# Shaping a minibinder for the CBM20 domain of GPCPD1

A tryptophan on a β-strand, flanked by loops, was the most distinctive residue of the binding site on the target, the CBM20 domain of human glycerophosphocholine phosphodiesterase GPCPD1. A 76-residue minibinder faced this site with its own β-sheet, and each candidate was made by substitution in the best design so far. All structures and binding outcomes here were computed, not measured.

Target sequence: MTPSQVAFEIRGTLLPGEVFAICGSCDALGNWNPQNAVALLPENDTGESMLWKATIVLSRGVSVQYRYFKGYFLEPKTIGGPCQVIVHKWETHLQPRSITPLESEIIIDDGQFGI

Starting binder sequence: LNTLLFESENLYIFYDRESKSIWGPVEVLGPGGELRVVYSREELREAIRELMPDLSEEEIEEILDQYREEVRKFRQ

Structure prediction before any mutation:
């Protein structure tokens, strides 16, 4: 496996306590199971809306499909266990987003949630 | 919480308690990452048929029945 460090970036509006999350077609993105999705983290405001980001190691040259959702990652019921993932709203465009990483480090600016 | 995740095989249906009908609006995620937003039992049936073309009509009806029962429990 030839790695690619891929930074996924998105902006948008959230309810209090909500986060953006990414879910997709590979192990690192949860194999389309929303309970295995990756939460994004907020960064300092760099424009009109706060930027949310997750950096994920993917296989170089391998096509990956993905979607964002808004939701909540609740504390695990047991110490060291998995977070409880609650999906509030998916991006609703018919087809998922798609990338094939071709470099060792890539930034994907996906713009506004749902667009 | 206000949302229910119903799962059958690799099909996921996301029901929001604030929906006035158990049949919608709901978001349906298929095994290839395709998504549908549906507003009725008939639209949900059609979405499942499209997202999972190998299912028989009987299997689709069973999924609809199971979904209905899970939502009824969730809404109580």
């Amino acid at each position: 496996m030839t790695p690619s460090q891929v930074a996924f970036e998105i902006r948008g509006t959230l309810l209090p306590g909500e986060v953006f999350a990414i879910c997709g077609s590979c192990d690192a993105l949860g194999n389309w199971n929303p309970q295995n999705a990756v939460a994004l983290l907020p960064e300092n405001d760099t424009g009109e809306s706060m930027l949310w980001k997750a950096t994920i190691v993917l296989s170089r040259g391998v096509s990956v499909q993905y979607r964002y959702f808004k939701g909540y990652f609740l504390e695990p019921k047991t110490i060291g266990g998995p977070c409880q993932v609650i999906v509030h709203k998916w991006e609703t465009h018919l087809q998922p987003r798609s990338i094939t990483p071709l470099e060792s480090e890539i930034i994907i600016d996906d713009g506004q949630f749902g667009i | 919480l206000n949302t229910l995740l119903f799962e059958s095989e690799n099909l996921y249906i996301f029901y929001d308690r604030e929906s006035k009908s158990i049949w919608g609006p709901v978001e349906v995620l298929g095994p290839g990452g395709e998504l549908r937003v549906v507003y009725s039992r008939e639209e949900l049936r059609e979405a499942i048929r499209e997202l999972m073309p190998d299912l028989s009509e009987e299997e689709i009806e069973e999924i609809l029945d199971q979904y209905r029962e899970e939502v009824r429990k969730f809404r109580q």

## The binder's first and fourth strands

The Gly33Phe candidate was predicted to bind far less strongly than the starting design. Binder Gly33, in strand 4, had hydrogen-bonded through its backbone to target Arg67. With phenylalanine there, the binder could not be placed reliably. Glycine fits tight spaces and adopts backbone angles that other residues resist, and either property may have mattered.

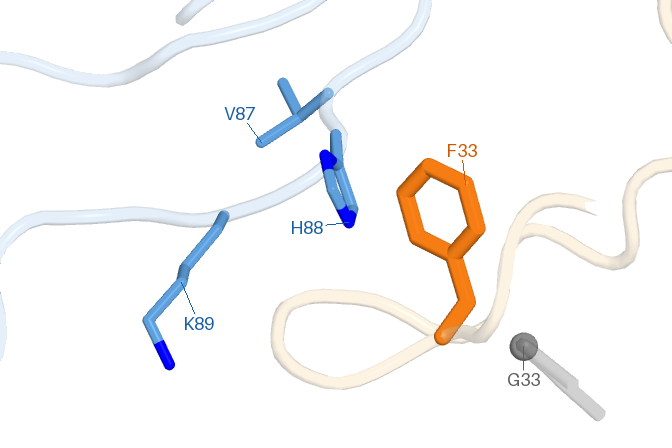
Gly33Phe, with the old binder overlaid on the new pose, the old residue in gray, the new side chain in orange, and target Val87, His88 and Lys89 in blue. These views use one predicted model apiece and draw its polar contacts as dashes; the text counts only contacts that most of the models share.

The modelled interface of Leu4Val was about as good as that of the starting design, which was retained. Neither side chain at this strand 1 position made lasting contact with the target. Nearby, hydrogen bonding to the backbone of target Val87 passed from binder Thr3 to Asn2, while binder Leu1 gained target Tyr72 and binder Leu5 lost target Gln35. These shifts may have offset one another.

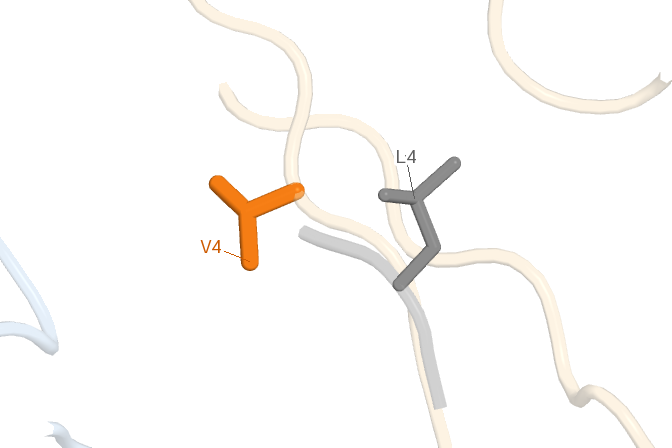
Leu4Val, with the old binder overlaid on the new pose and no target residue near enough to draw.

By the model's reckoning, Leu35Gln was a far weaker binder. Binder Leu35, in strand 4, had rested against target Trp90 and Thr92 and shared a backbone hydrogen bond with target Leu94. Glutamine left no dependable pose, suggesting that a polar amide was a poor replacement for hydrocarbon beside the indole ring.

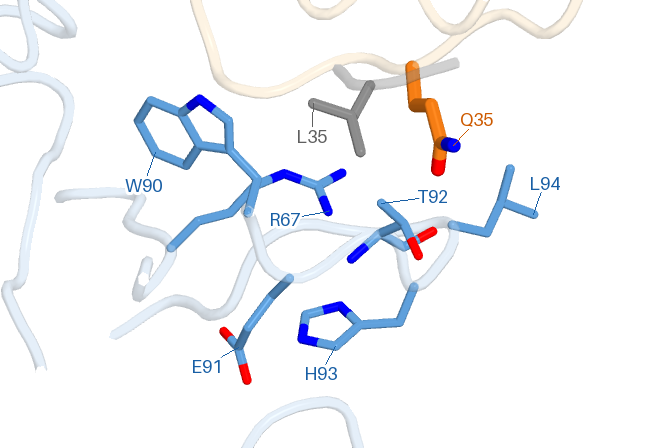
Leu35Gln beside target Arg67, Trp90, Thr92 and Leu94.

Leu29Asp + Gly33Trp + Leu35Trp + Arg36Val was predicted to bind far less strongly. The two binder leucines had covered target Trp90, the glycine had bonded to target Arg67, and the arginine had lain against target Leu94. The new complex was too uncertain to interpret, and the effects of added charge and added bulk could not be separated.

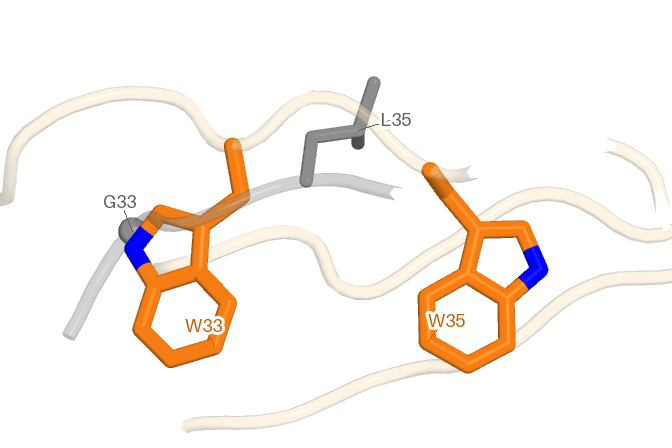
Leu35Trp + Gly33Trp, with the old binder overlaid on the new pose and no target residue near enough to draw.

For Leu5Thr, the computed interface was far better, and this candidate became the best design so far. Binder Leu5, in strand 1, had touched target Gln35, whereas threonine found no regular partner. The backbone bond from binder Leu35 to target Leu94 also disappeared, so the contacts did not explain the gain. Threonine is smaller, more polar and well suited to strands, any of which might have helped.

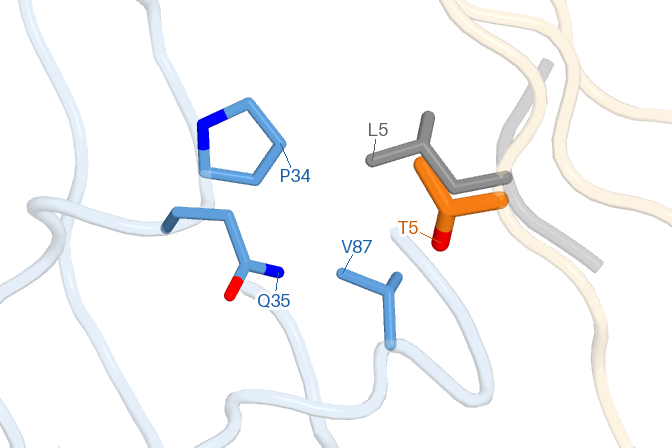
Leu5Thr beside target Pro34, Gln35 and Val87.

The model judged Leu35Thr a far weaker binder than the best design so far. The leucine's packing against target Trp90 and Thr92 gave way to an uncertain pose. Like glutamine, threonine probably brought too much polarity and too little nonpolar surface to this position.

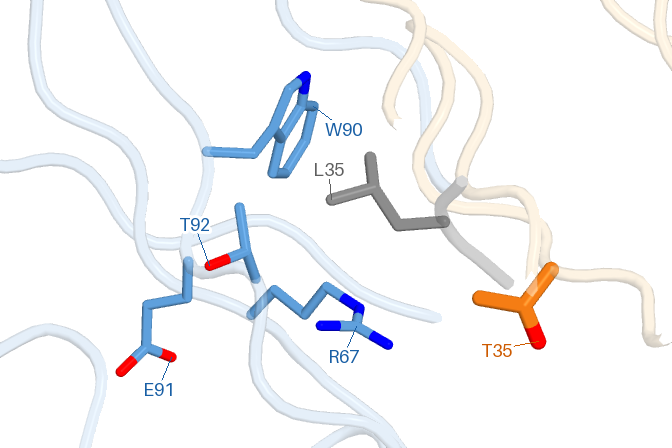
Leu35Thr beside target Arg67, Trp90, Glu91 and Thr92.

Leu29Phe + Gly32Ile + Glu34Tyr + Leu35His was expected to bind far less strongly. Binder Gly32 had only grazed target Trp32 and Gln65, and binder Glu34 had brushed target Arg67 and Leu94, but both leucines had packed against target Trp90. No convincing complex emerged. Disturbing the leucines was a plausible cause, although it was not isolated.

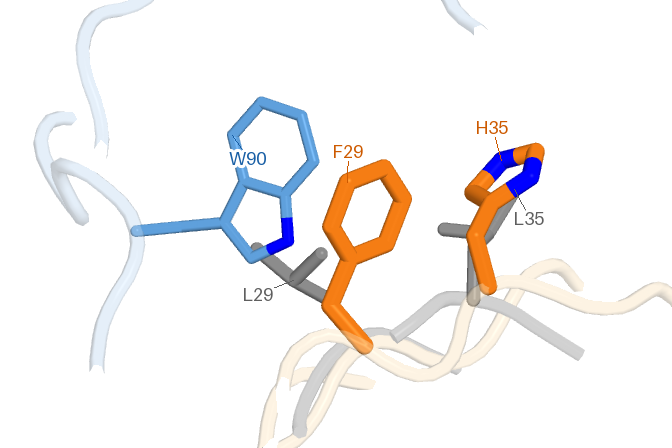
Leu35His + Leu29Phe near target Trp90, with the old binder overlaid on the new pose.

The predicted interface of Glu34Gln roughly equalled that of the best design so far, and the substitution was not kept. Glutamate had skimmed target Arg67 and Leu94, and glutamine skimmed only Arg67. Elsewhere, binder Tyr12 gained a hydrogen bond to target Asn33. The negative charge apparently contributed little, despite the nearby arginine.

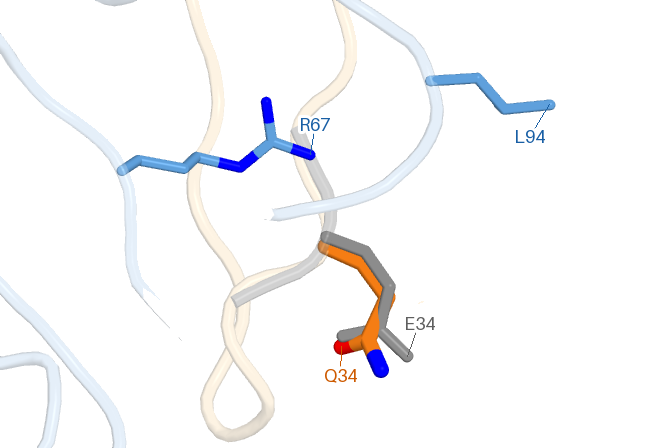
Glu34Gln beside target Arg67 and Leu94.

In the model, Thr3Ala + Leu4Val + Glu7Gln + Asp16Ser was a stronger binder, and all four substitutions were carried forward. Binder Thr3 had packed against target Val87 and His88 and bonded to the Val87 backbone, while alanine merely brushed target Ile86 and Val87. Binder positions 4 and 7 still lacked steady partners, and position 16 still grazed target His88. Two negative charges had gone, but no new contact accounted for the improvement.

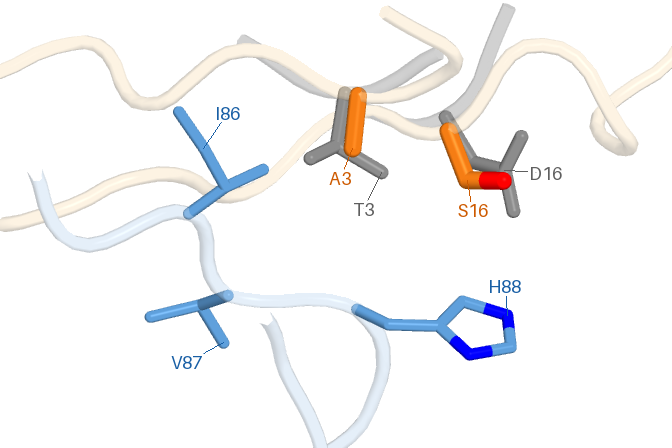
Thr3Ala + Asp16Ser beside target Ile86, Val87 and His88.

Gly33Val was predicted to bind far less strongly. Glycine had again supplied the backbone bond to target Arg67, and valine produced no trustworthy pose. Since both an aromatic ring and a small branched side chain fared badly, the position probably depended on glycine's size or flexibility.

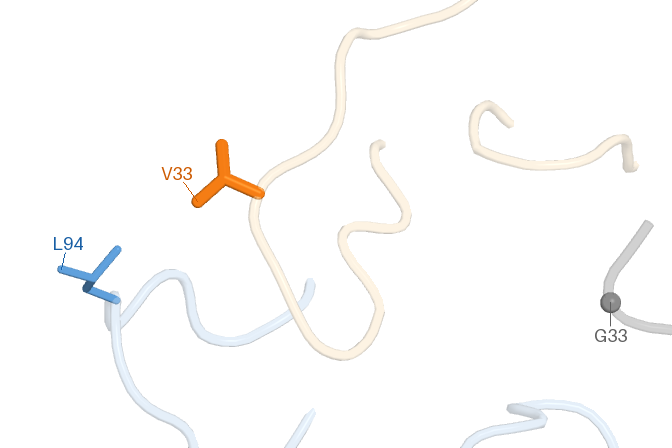
Gly33Val near target Leu94, with the old binder overlaid on the new pose.

## The binder's second and third strands

The modelled interface of Tyr12Trp + Phe14Val + Glu27Asp + Leu35Val was worse than that of the best design so far. Binder Trp12 kept target Asn33 and Pro34 and added Trp32, while binder Val14 kept target Val87 but exchanged Pro34 and Trp90 for His88. Binder Asp27 formed a salt bridge with target Lys89 and still bonded to the Trp90 backbone, though it no longer packed against that residue. Binder Val35 retained the leucine's target partners, Arg67, Trp90 and Thr92. Thinner coverage of Trp90 may have outweighed the additions, but no single substitution could be blamed.

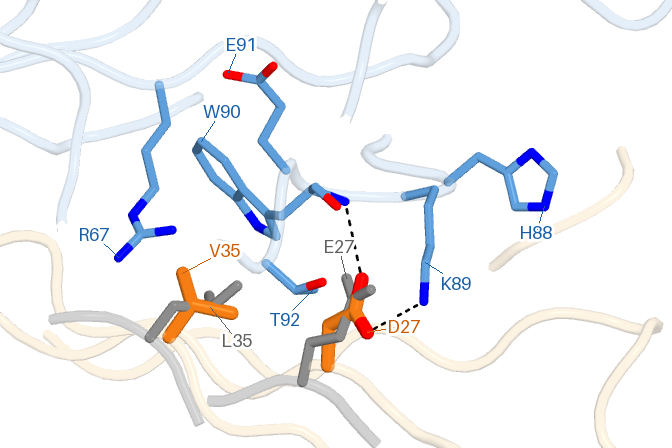
Glu27Asp + Leu35Val beside target Arg67, Lys89, Trp90 and Thr92.

By the model's reckoning, Leu29Met was a weaker binder. In strand 3, methionine preserved the leucine's contact with target Trp90 and also reached target Trp32. Binder Asn2 gained target Tyr72, while binder Tyr12 lost target Asn33. The extra reach brought no net benefit, perhaps because a flexible chain fitted less snugly than compact, branched leucine.

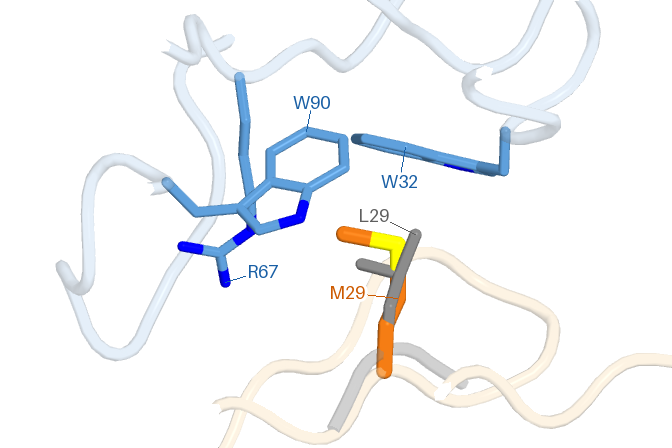
Leu29Met beside target Trp32, Arg67 and Trp90.

Tyr12Phe was predicted to bind more strongly and became the best design so far. Both rings, projecting from strand 2, lay against target Asn33 and Pro34, so the contacts offered no explanation. Aromatic rings pack well on proline, and removing the hydroxyl may have preserved that packing while sparing the cost of stripping water from a polar group.

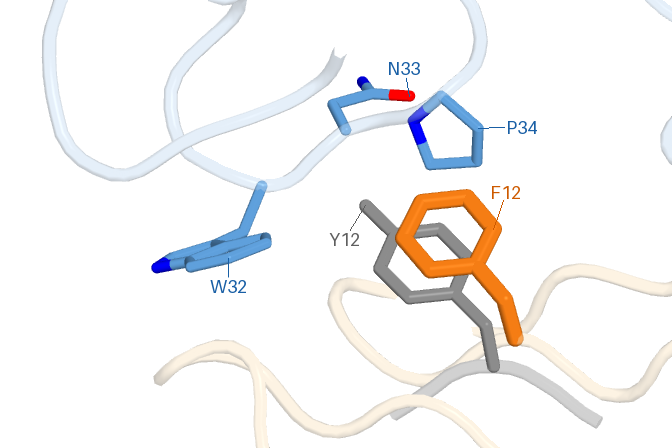
Tyr12Phe beside target Trp32, Asn33 and Pro34.

For Phe12Tyr + Ser16Asp + Gln66Glu + Arg68Glu, the computed interface was worse. The restored tyrosine added a hydrogen bond to target Asn33, but binder Leu35 lost target Arg67 and binder Val37 lost target Thr92. Binder position 16 still only brushed target His88, and the two helix positions made no sustained contact. The result agreed with the earlier preference for phenylalanine, although the added negative charge could also have contributed.

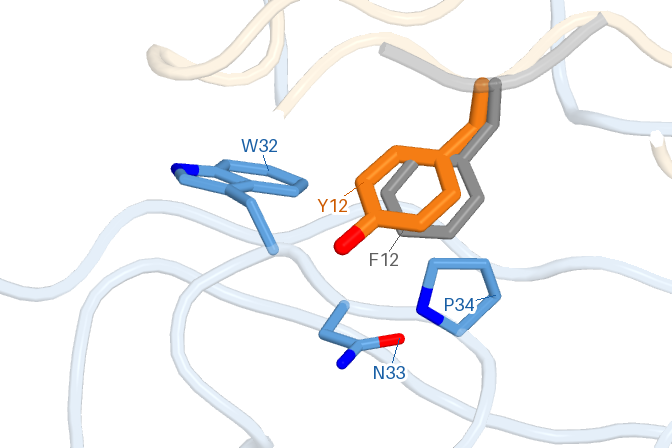
Phe12Tyr beside target Trp32, Asn33 and Pro34.

## Around target Val87 and Trp90

The model rated Leu1Tyr + Asn2Thr + Phe14Leu + Leu35Arg a far weaker binder. The binder's first two residues had engaged target Tyr72, and its Phe14 had spanned target Pro34, Val87 and Trp90. Binder Leu35 had sat among target Arg67, Trp90 and Thr92. The candidate had no reliable pose. Placing arginine in that leucine's site, near another arginine, was one of several possible causes.

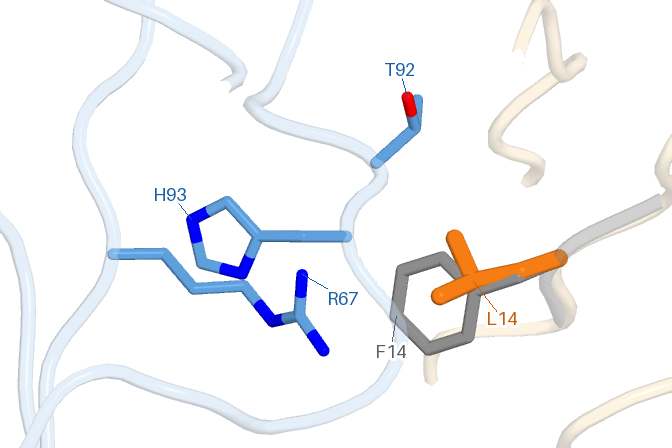
Phe14Leu near target Arg67, Thr92 and His93, with the old binder overlaid on the new pose.

Leu29Phe was predicted to bind far less strongly. Leucine had lain against target Trp90, but with phenylalanine the binder's placement became uncertain. Together with the methionine result, this suggested that hydrophobicity alone was insufficient and that the site selected for shape.

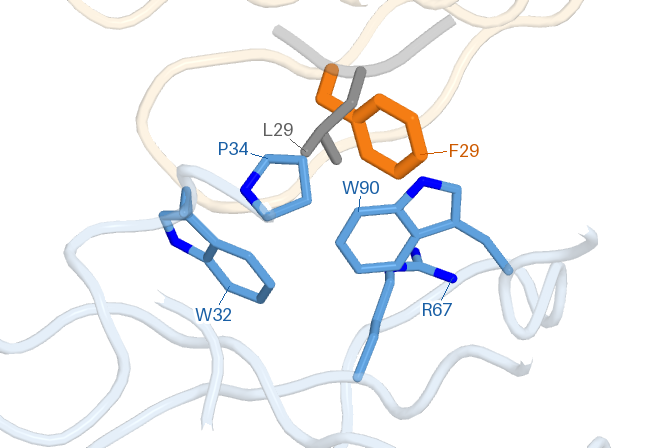
Leu29Phe beside target Trp32, Pro34, Arg67 and Trp90.

The modelled interface of Phe14Ser was better, and the substitution was carried forward. This strand 2 position gave up target Pro34 and Trp90, but stayed against target Val87 and now hydrogen-bonded to its backbone. Binder Ser16 also gained a hydrogen bond to target His88, and binder Asn2 gained packing on target Leu15 and a backbone bond to target Tyr72. A small hydroxyl-bearing residue may have let the sheet settle more closely against the target strand.

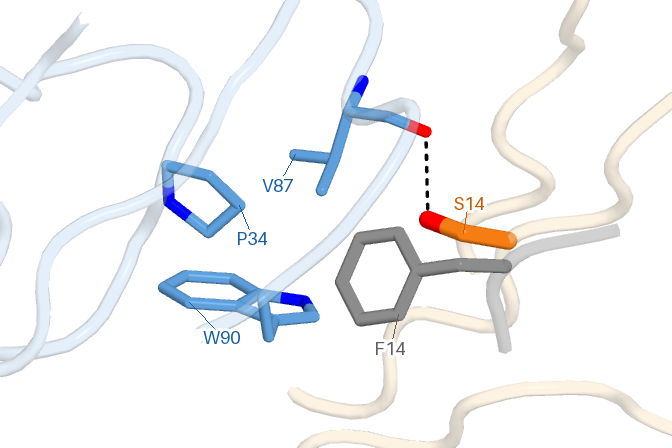
Phe14Ser beside target Pro34, Val87 and Trp90.

By the model's reckoning, Gln7Tyr + Ser14Tyr + Glu27Gln + Gly32Leu was a far weaker binder. Binder Tyr14 touched target Val87 and Trp90 and hydrogen-bonded to the latter, but lacked serine's bond to the Val87 backbone. Binder Leu32 lost glycine's backbone bond to target Trp32. Binder Gln27 kept the glutamate's contacts, and Tyr7 found no steady partner. The contacts that binder Asn2 had just gained also vanished. The lost hydrogen bonds may have mattered, though no one substitution was isolated.

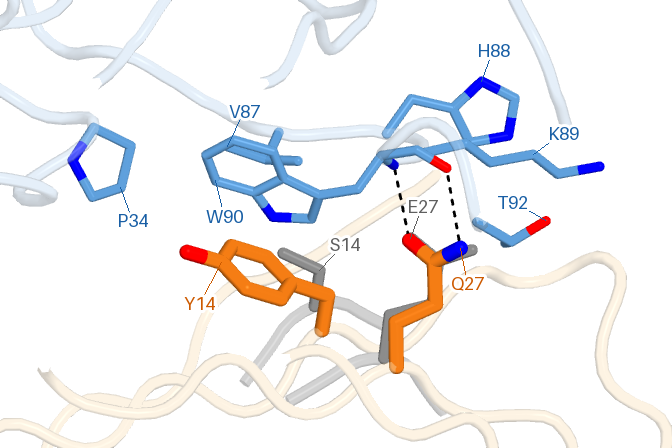
Glu27Gln + Ser14Tyr beside target Pro34, Val87, Lys89 and Trp90.

## The interface as a whole

The best design overall carried Thr3Ala + Leu4Val + Leu5Thr + Glu7Gln + Tyr12Phe + Phe14Ser + Asp16Ser. Its interface was modelled with confidence, and it was predicted to bind far more strongly than the starting design.

Final binder sequence: LNAVTFQSENLFISYSRESKSIWGPVEVLGPGGELRVVYSREELREAIRELMPDLSEEEIEEILDQYREEVRKFRQ

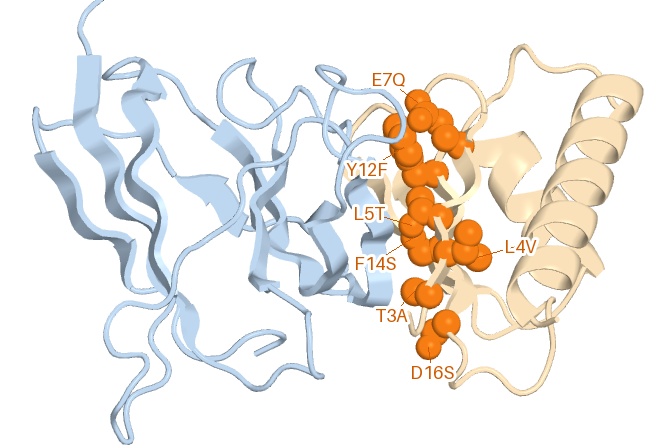
The final complex, with the target in pale blue, the binder in pale orange and the side chains that differ from the start as orange spheres.

The predictions favored a binder that covered target Trp90 with leucines at positions 29 and 35. Beside them, binder Glu27 bonded to the Trp90 backbone and binder Val37 rested on target Thr92. Glycine was preferred at binder position 33, next to target Arg67. Binder Gly32 bonded to target Trp32, although it, like Glu27, was never varied alone.

Across the rest of the sheet, the predictions favored phenylalanine at binder position 12, against target Asn33 and Pro34, and small hydroxyl-bearing residues at positions 5 and 14, both of which bonded to the backbone of target Val87 in the final model. Further contacts, not tested individually, joined binder Leu1 and Asn2 to target Tyr72, binder Ser16 to target His88, and binder Glu18 to target Lys89.

The predictions disfavored added bulk at binder position 33, polar residues at 35, and longer or aromatic replacements for leucine at 29. Reaching more target residues did not by itself improve predicted binding.